The target is the N-terminal domain of a TrmB-family transcription regulator from an unclassified member of the Chloroflexota. The binder is a nanobody of 119 residues, and both chains are numbered sequentially from their first residue, so binder positions do not follow an antibody numbering scheme.

Target sequence: MATALDAERLTVIGLSKYEACAYLALLGHDDSTAVEVADRAGVPRQRIYDVLTSLRDKGLIVIRDGRPARHSAHPPSVALPAMFEARLRAQAQDNERIAALIQQLVPDLESAGDGNGKSGILARVLRASEDSIIGGF

Starting binder sequence: QVQLVESGGGLVQAGGSLRLSCAASGYTFSDNGMGWYRQAPGKERELVAGIDPKGDSTYYADSVKGRFTISRDNAKNTVYLQMNSLKPEDTAVYYCAAFVLTRGLKTYWGQGTQVTVSS

Predicted starting complex, target first:
Amino acid sequence: MATALDAERLTVIGLSKYEACAYLALLGHDDSTAVEVADRAGVPRQRIYDVLTSLRDKGLIVIRDGRPARHSAHPPSVALPAMFEARLRAQAQDNERIAALIQQLVPDLESAGDGNGKSGILARVLRASEDSIIGGF
Amino acid sequence: QVQLVESGGGLVQAGGSLRLSCAASGYTFSDNGMGWYRQAPGKERELVAGIDPKGDSTYYADSVKGRFTISRDNAKNTVYLQMNSLKPEDTAVYYCAAFVLTRGLKTYWGQGTQVTVSS
């Protein structure tokens, strides 16, 4: 069934099964209540509010306040690429953080492993060199 | 070579309006979704508006709903952002984005246009 295949592909890119089903149920049915989404998606009523909140947090739907609140899917041609772009940015930021930590850790670990050796001397030499740079650049 | 060129930014008083334009080339514009992002100093870039290939479905961030309108003209390969009722909080560099699916899902960015809203 085409809808079931689409839900499976959405789970590959990071949605839960319920999130995928709820997103698909909103496509083409703008302005839906949580109950309407649950019924169309086959999501249990006790789970639908958490599922919709997670979809909003991922940028895939908008929730409009009201009694009842109304939900609409963002267009896939915008929402899915934007979600992927946000993932790439977060990964780049994490990679930069890890790289910075490794730059600090390597000298520290070589120094820590040197209770009796050359690494401790090198660390002291490097610190002395940094102090002498204070006036120059 | 995908190119996106924004224009229409500038300095405007609070309550005023600006219209941003983004001319696109180097890919099949009408097959792909487009967006407008903004980035204020010290903040992360955020998607403020998006539009599907046909212009039938749109996205707006909560902070701009009712004030900003995205549109596209597929004959001119251009996407627009009409910004009304501008606030100092809207001050940012605005970037046009193309979500190109036929190149392994790649987002292309314009150079950005500065919008400054004075109080």

The starting design sits on a loop running through His74, Pro75, Ser77 and Val78 of the target, and on the helix that follows, from Ala79 past Glu85 to Arg89. Three parts of the binder share the surface. In CDR2, Asp52 and Ser57 lie against Pro75, Pro53 against Ser77, and Tyr59 against His74. In CDR3, Phe99 covers Val78 and Pro81, while Leu105 covers Pro81 and Phe84. From the framework, Trp109 rests on Glu85, and Arg45 lies close to Arg89, a pairing of like charges that is unfavorable in principle.

Every structure and every outcome below is a structure prediction model's opinion of the interface; none has been measured in a laboratory. Each step applies its mutations to the current lead, which is replaced only when the prediction improves.

### Step 1: Ser57→Arg and Phe99→Gly

Two binder residues change together. Ser57, in CDR2, touches Pro75 of the target; Phe99, in CDR3, packs against Val78 and Pro81. If the binder undergoes both mutations, its complex with the target is predicted to form far less readily, and the lead stays as it is. The model no longer places the binder with confidence. Losing the phenylalanine ring, which glycine cannot replace, is a plausible cause, but the pair alone does not separate the two mutations.

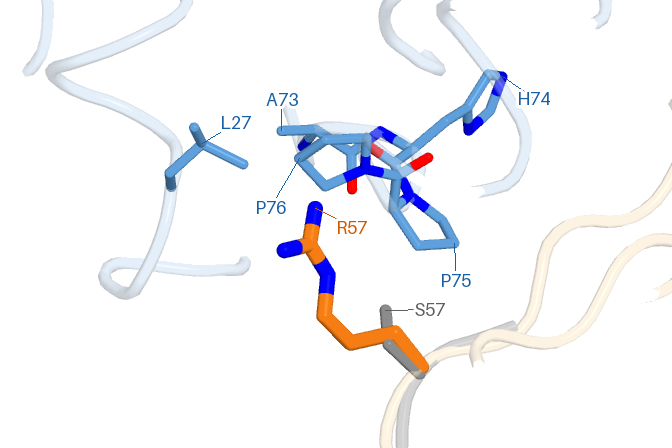
Close-up of Ser57→Arg laid onto the earlier design's pose, with the old side chain in gray, the new one in orange, and target residues including His74 and Pro75 in blue. Only one of the repeated predictions is pictured each time, with dashes for its possible hydrogen bonds; the description keeps to bonds found in a majority of the models.

### Step 2: Ser57→Arg

The same CDR2 mutation is now made alone, exchanging a small polar side chain beside Pro75 for a long, positively charged one. In this model, Ser57→Arg appears to leave the binder about as good at binding the target as before, and it is not carried forward. Arg57 still packs against Pro75, which probably explains the tolerance. The comparison also points to Phe99→Gly as the main source of the predicted loss in step 1.

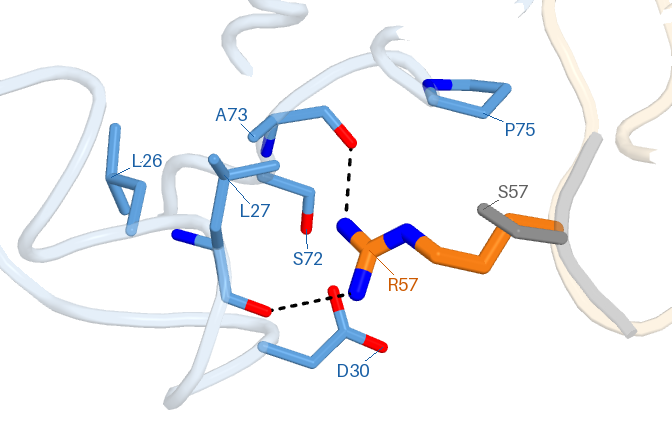
Close-up of Ser57→Arg beside target residues Ala73 and Pro75.

### Step 3: Gly33→Met

Gly33 lies in CDR1 and makes only slight contact with Ser77 and Val78 of the target. Methionine adds a long, apolar side chain there. Judged against the current lead, Gly33→Met is predicted to confer greatly diminished binding, and glycine is kept. No reliable placement of the binder remains. A likely reason is size: a residue already touching the loop without a side chain may leave little room for one.

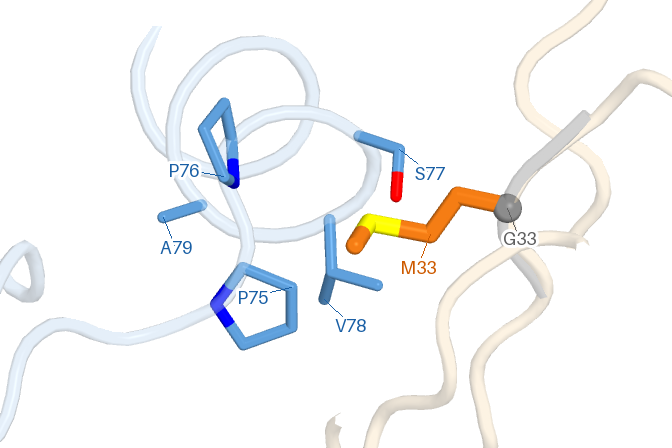
Close-up of Gly33→Met laid onto the earlier design's pose, near target residues Ser77 and Val78.

### Step 4: Phe99→Trp

Phe99 packs on Val78 and Pro81 of the target. Tryptophan keeps the aromatic character but is larger. As a result of Phe99→Trp, predicted affinity toward the target is lost by a wide margin, and the lead is unchanged. The model finds no dependable pose. Since aromaticity is preserved, the extra bulk is the probable difficulty.

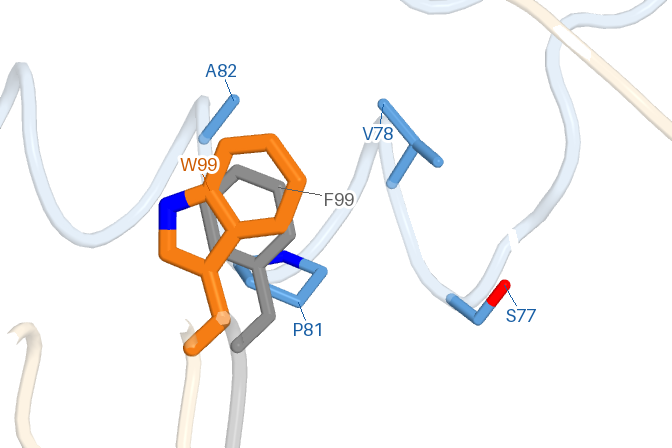
Close-up of Phe99→Trp near target residues Val78 and Pro81.

### Step 5: Gly33→Gln

Position 33 is tried again, this time with a polar side chain in place of the glycine that grazes Ser77 and Val78. If the binder undergoes Gly33→Gln, its complex with the target is predicted to form far less readily, so Gly33 remains. Confidence in the pose disappears once more. Apolar methionine and polar glutamine fare alike here, which supports size, rather than polarity, as the obstacle.

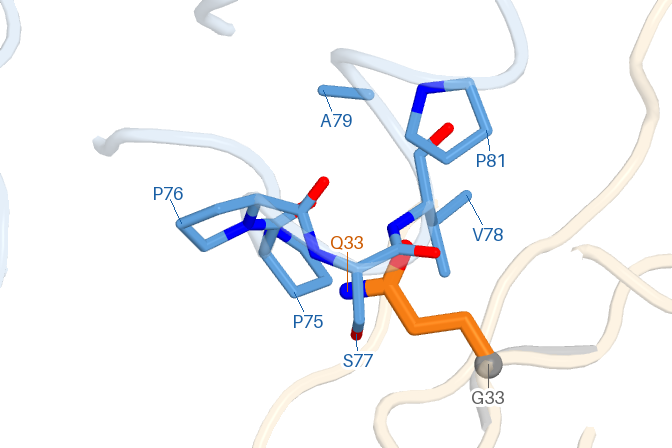
Close-up of Gly33→Gln laid onto the earlier design's pose, near target residues Ser77 and Val78.

### Step 6: Thr58→Gln and Thr107→Asn

Both threonines sit at the margins of the contact: Thr58, in CDR2, brushes Pro75 of the target, and Thr107, in CDR3, brushes Glu85. In this model, the two mutations together appear to leave the binder far worse at binding the target, and neither is kept. The binder has no trustworthy placement. The contacts do not show which mutation is responsible.

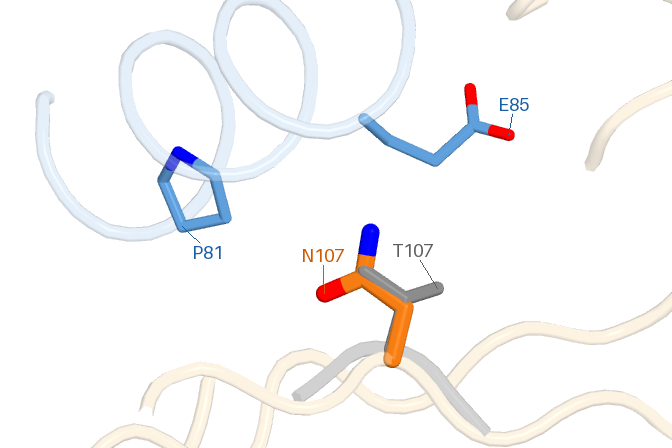
Close-up of Thr107→Asn near target residues Pro81 and Glu85.

### Step 7: Thr58→Gln and Thr107→Ile

Thr58→Gln returns, now paired with isoleucine at position 107, where threonine only brushes Glu85. Judged against the current lead, the pair is predicted to confer improved binding to the target, and both mutations enter the lead. Ile107 packs on Glu85, and Gln58 lightly touches His74 as well as Pro75. Elsewhere, Tyr37 of the binder now packs on Glu85, and the backbone of Arg45 hydrogen-bonds to Arg89. Steps 6 and 7 differ only at position 107, so isoleucine is clearly preferred to asparagine there, perhaps because its apolar bulk suits the carbon chain of Glu85. The share owed to Gln58 remains unknown.

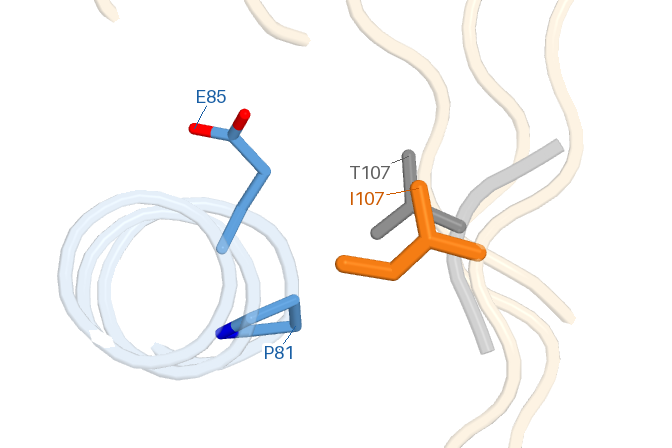
Close-up of Thr107→Ile near target residues Pro81 and Glu85.

### Step 8: Asp52→Ser

Asp52, in CDR2, makes light contact with Pro75, Ser77 and Val78 of the target in the current lead. Serine is smaller and uncharged. As a result of Asp52→Ser, predicted affinity toward the target is largely lost, and aspartate stays. The pose is no longer defined. Either the lost charge or the lost size could matter; this mutation removes both.

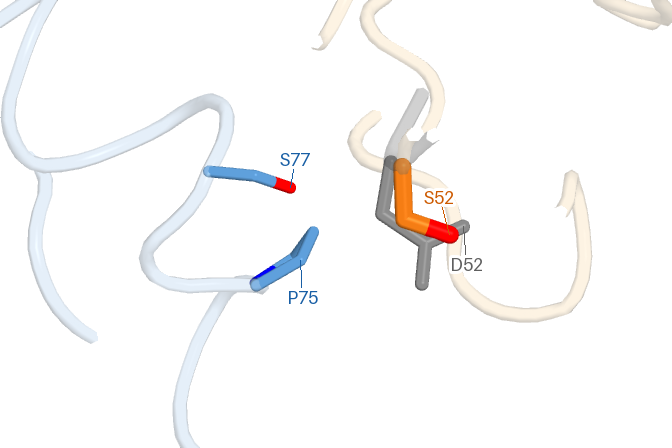
Close-up of Asp52→Ser near target residues Pro75 and Ser77.

### Step 9: Gly50→Val and Phe99→Trp

Gly50, in CDR2, lightly touches Val78 of the target, the same residue that Phe99 covers together with Pro81. Both binder positions receive larger side chains. If the binder undergoes this pair, its complex with the target is predicted to form far less readily, and the lead stands. The model cannot settle on a pose. Phe99→Trp alone fares just as poorly in step 4, so the effect of Val50 cannot be judged.

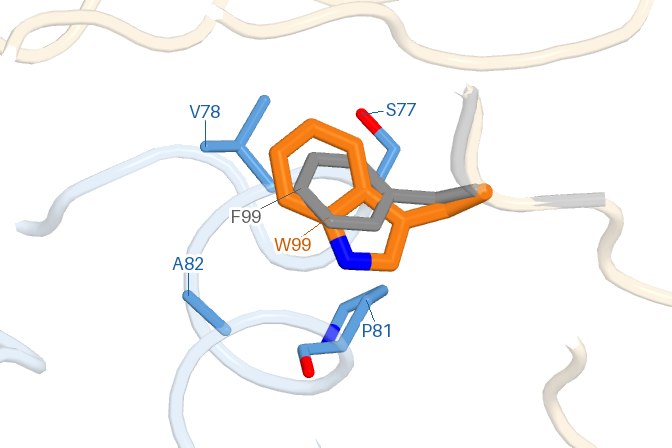
Close-up of Phe99→Trp laid onto the earlier design's pose, near target residues Val78 and Pro81.

### Step 10: Asp52→Glu

Glutamate keeps the negative charge of Asp52, which touches Pro75, Ser77 and Val78, but lengthens the side chain. In this model, Asp52→Glu appears to leave the binder far worse at binding the target, and it is not adopted. Glu52 packs on Pro75 but loses Ser77 and Val78. Charge alone is evidently not enough in the model; the added length probably disturbs a close fit.

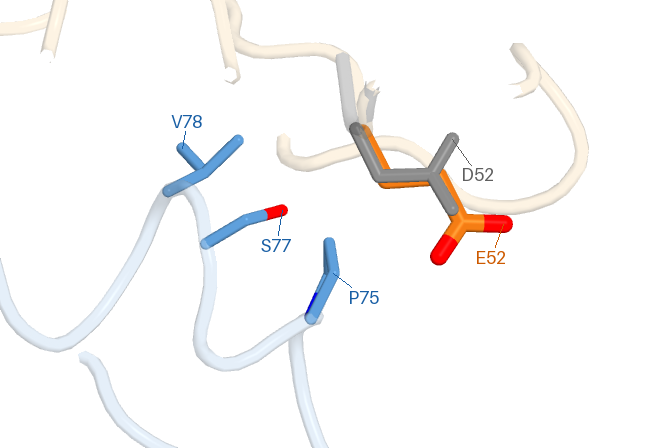
Close-up of Asp52→Glu near target residues Pro75, Ser77 and Val78.

### Step 11: Ser57→Met

Ser57 still packs on Pro75 of the target. Methionine is about as long as many larger side chains, but apolar. Judged against the current lead, Ser57→Met is predicted to confer greatly diminished binding, so serine remains. No confident placement survives. Because the long arginine of step 2 is tolerated, length by itself is a poor explanation; the loss of polarity may contribute.

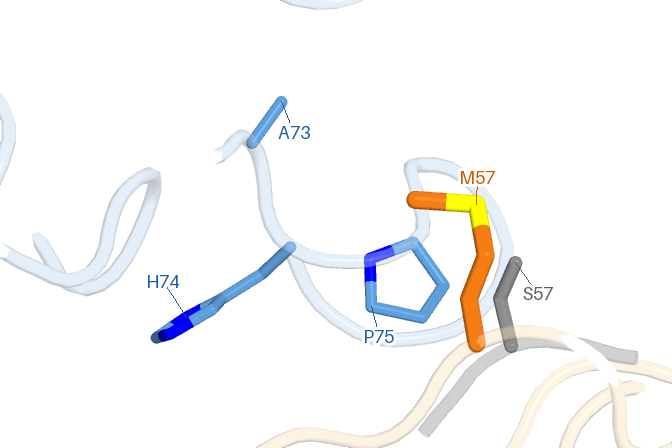
Close-up of Ser57→Met near target residues His74 and Pro75.

### Step 12: Tyr59→Met

Tyr59, in CDR2, packs on His74 of the target. Methionine gives up the aromatic ring and hydroxyl for a flexible, apolar chain. As a result of Tyr59→Met, predicted affinity toward the target is gained, and the mutation joins the lead. Met59 keeps His74 and adds Val78 and Ala79. An apolar side chain meeting two apolar residues is a reasonable source of the gain.

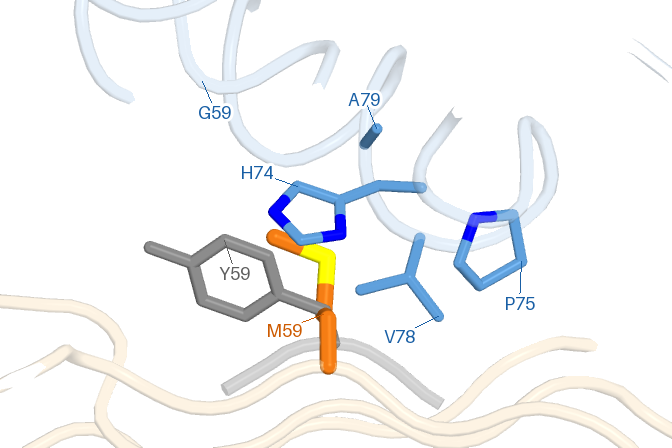
Close-up of Tyr59→Met near target residues His74, Val78 and Ala79.

### Step 13: Gly50→Asp and Phe99→Tyr

Gly50 grazes Val78 of the target, and Phe99 packs on Val78 and Pro81. The pair brings a charge to the first position and a hydroxyl to the second. If the binder undergoes both mutations, its complex with the target is predicted to form far less readily, and neither is kept. The pose is lost. Polar groups facing apolar Val78 may be unwelcome, but the two contributions cannot be separated.

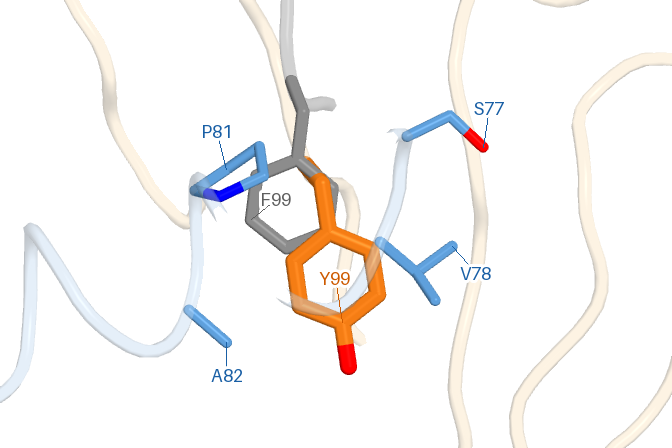
Close-up of Phe99→Tyr near target residues Val78 and Pro81.

### Step 14: Ile51→Phe and Ser57→Gly

Ile51, in CDR2, lightly touches Val78 of the target, while Ser57 packs on Pro75. One side chain grows and the other vanishes. In this model, the pair appears to leave the binder far worse at binding the target, and the lead is retained. With no dependable pose to examine, the contacts cannot say which mutation does the damage.

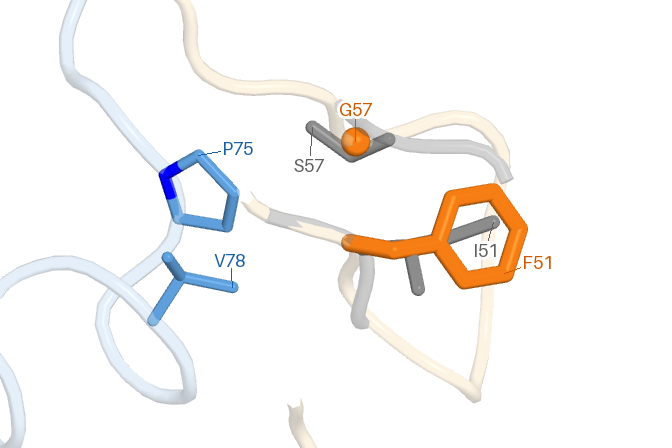
Close-up of Ser57→Gly and Ile51→Phe near target residues Pro75 and Val78.

### Step 15: Asp52→Met

Asp52 again contributes its light contacts with Pro75, Ser77 and Val78. Methionine is longer and uncharged. Judged against the current lead, Asp52→Met is predicted to confer greatly diminished binding, and aspartate is kept. The model gives no reliable placement. Serine, glutamate and methionine all fail here, which suggests that both the compact size and the charge of aspartate matter.

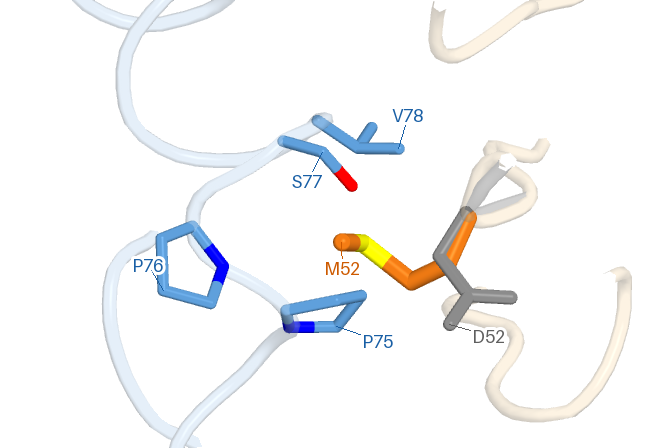
Close-up of Asp52→Met laid onto the earlier design's pose, near target residues Pro75, Ser77 and Val78.

### Step 16: Phe99→Thr

Threonine replaces the ring that packs on Val78 and Pro81 of the target with a small, partly polar side chain. As a result of Phe99→Thr, predicted affinity toward the target is largely lost, and phenylalanine stays. The pose dissolves. Threonine is probably too small to cover the apolar surface that the ring occupies.

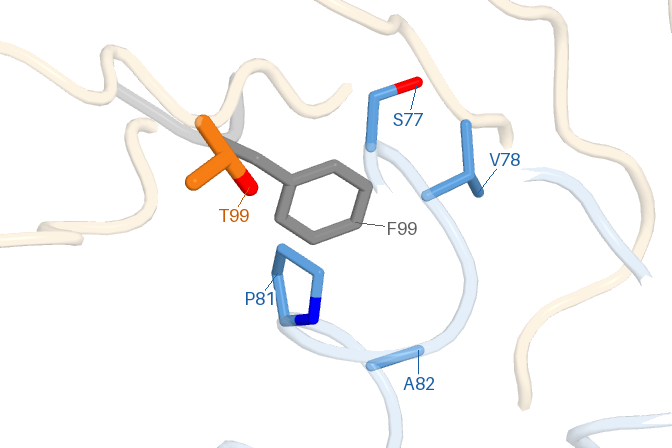
Close-up of Phe99→Thr near target residues Val78 and Pro81.

### Step 17: Asp52→His and Met59→Leu

Asp52 touches Pro75, Ser77 and Val78 of the target; Met59 packs on His74, Val78 and Ala79. If the binder undergoes both mutations, its complex with the target is predicted to form less readily, though the loss is smaller than in most failed steps. The lead keeps Asp52 and Met59. His52 packs on Pro75 only, and Leu59 holds His74 and Ala79 but not Val78. Both positions thus give up Val78, a likely but unseparated cause.

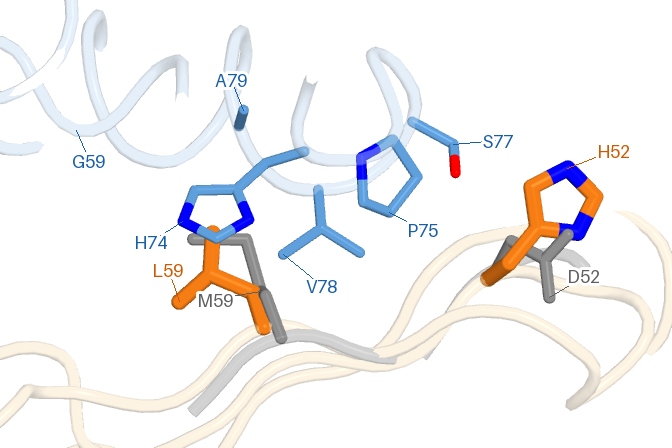
Close-up of Met59→Leu and Asp52→His near target residues His74, Pro75, Val78 and Ala79.

### Step 18: Gly50→Trp

Gly50 touches Val78 of the target only lightly, and tryptophan is the largest side chain available. In this model, Gly50→Trp appears to leave the binder far worse at binding the target, and glycine is retained. No confident pose is found. Here the mutation stands alone, and crowding against the loop is the probable reason.

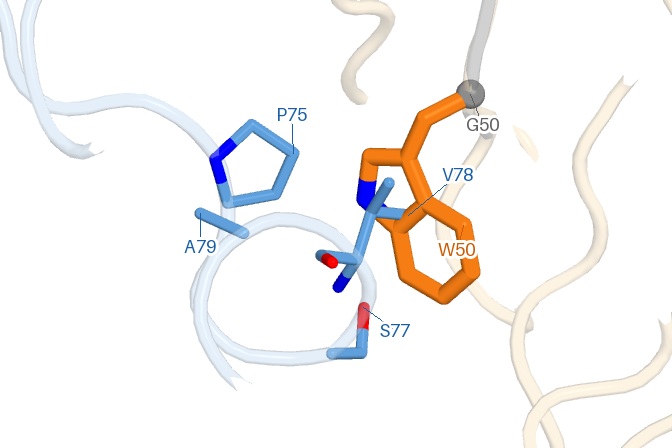
Close-up of Gly50→Trp laid onto the earlier design's pose, near target residues Ser77 and Val78.

### The final design and what the target wants

The best design overall is the lead from step 12, which carries Thr58→Gln, Tyr59→Met and Thr107→Ile. It is predicted to bind far better than the starting design, with moderate confidence in its interface.

Final binder sequence: QVQLVESGGGLVQAGGSLRLSCAASGYTFSDNGMGWYRQAPGKERELVAGIDPKGDSQMYADSVKGRFTISRDNAKNTVYLQMNSLKPEDTAVYYCAAFVLTRGLKIYWGQGTQVTVSS

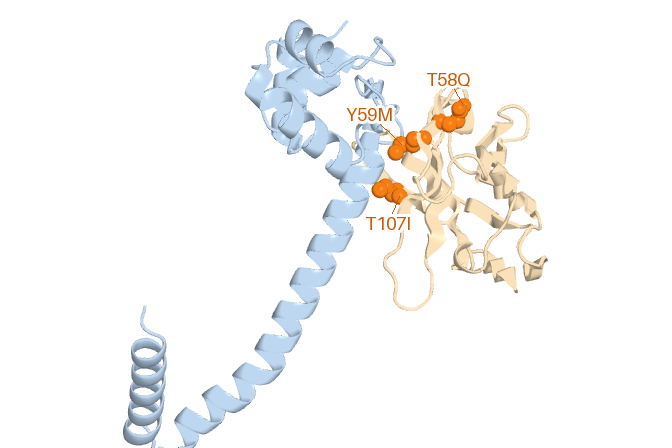
The whole final complex, with the target in pale blue, the binder in pale orange, and the side chains that differ from the start as orange spheres.

The predictions favor a binder that fits closely over the loop from His74 to Val78 and continues along the helix to Arg89. Position 99 carries the center of the interface and favors phenylalanine: tryptophan and threonine each fail alone, glycine very probably fails too, and tyrosine is tested only with a second mutation. Position 59 favors methionine, which reaches His74, Val78 and Ala79; leucine is less promising, though it is seen only beside Asp52→His.

Position 52 favors aspartate over every replacement tried, although histidine is never tested alone. Position 57 accepts serine or arginine next to Pro75, but not methionine. Positions 33 and 50 are best left as glycine, since each larger side chain tested alone there is predicted to cost a great deal.

Toward the helix, position 107 favors an apolar isoleucine against Glu85 and disfavors asparagine. Around it, the final model shows Tyr37 and Trp109 also packing on Glu85, Leu105 on Pro81 and Phe84, and salt bridges from Glu44 to Arg89 and from Arg45 to Glu85. These framework and Leu105 contacts are never mutated, so their importance is inferred from the structure alone. What to avoid, above all, is added bulk where the binder already lies close to the loop, and the loss of the phenylalanine ring over Val78 and Pro81.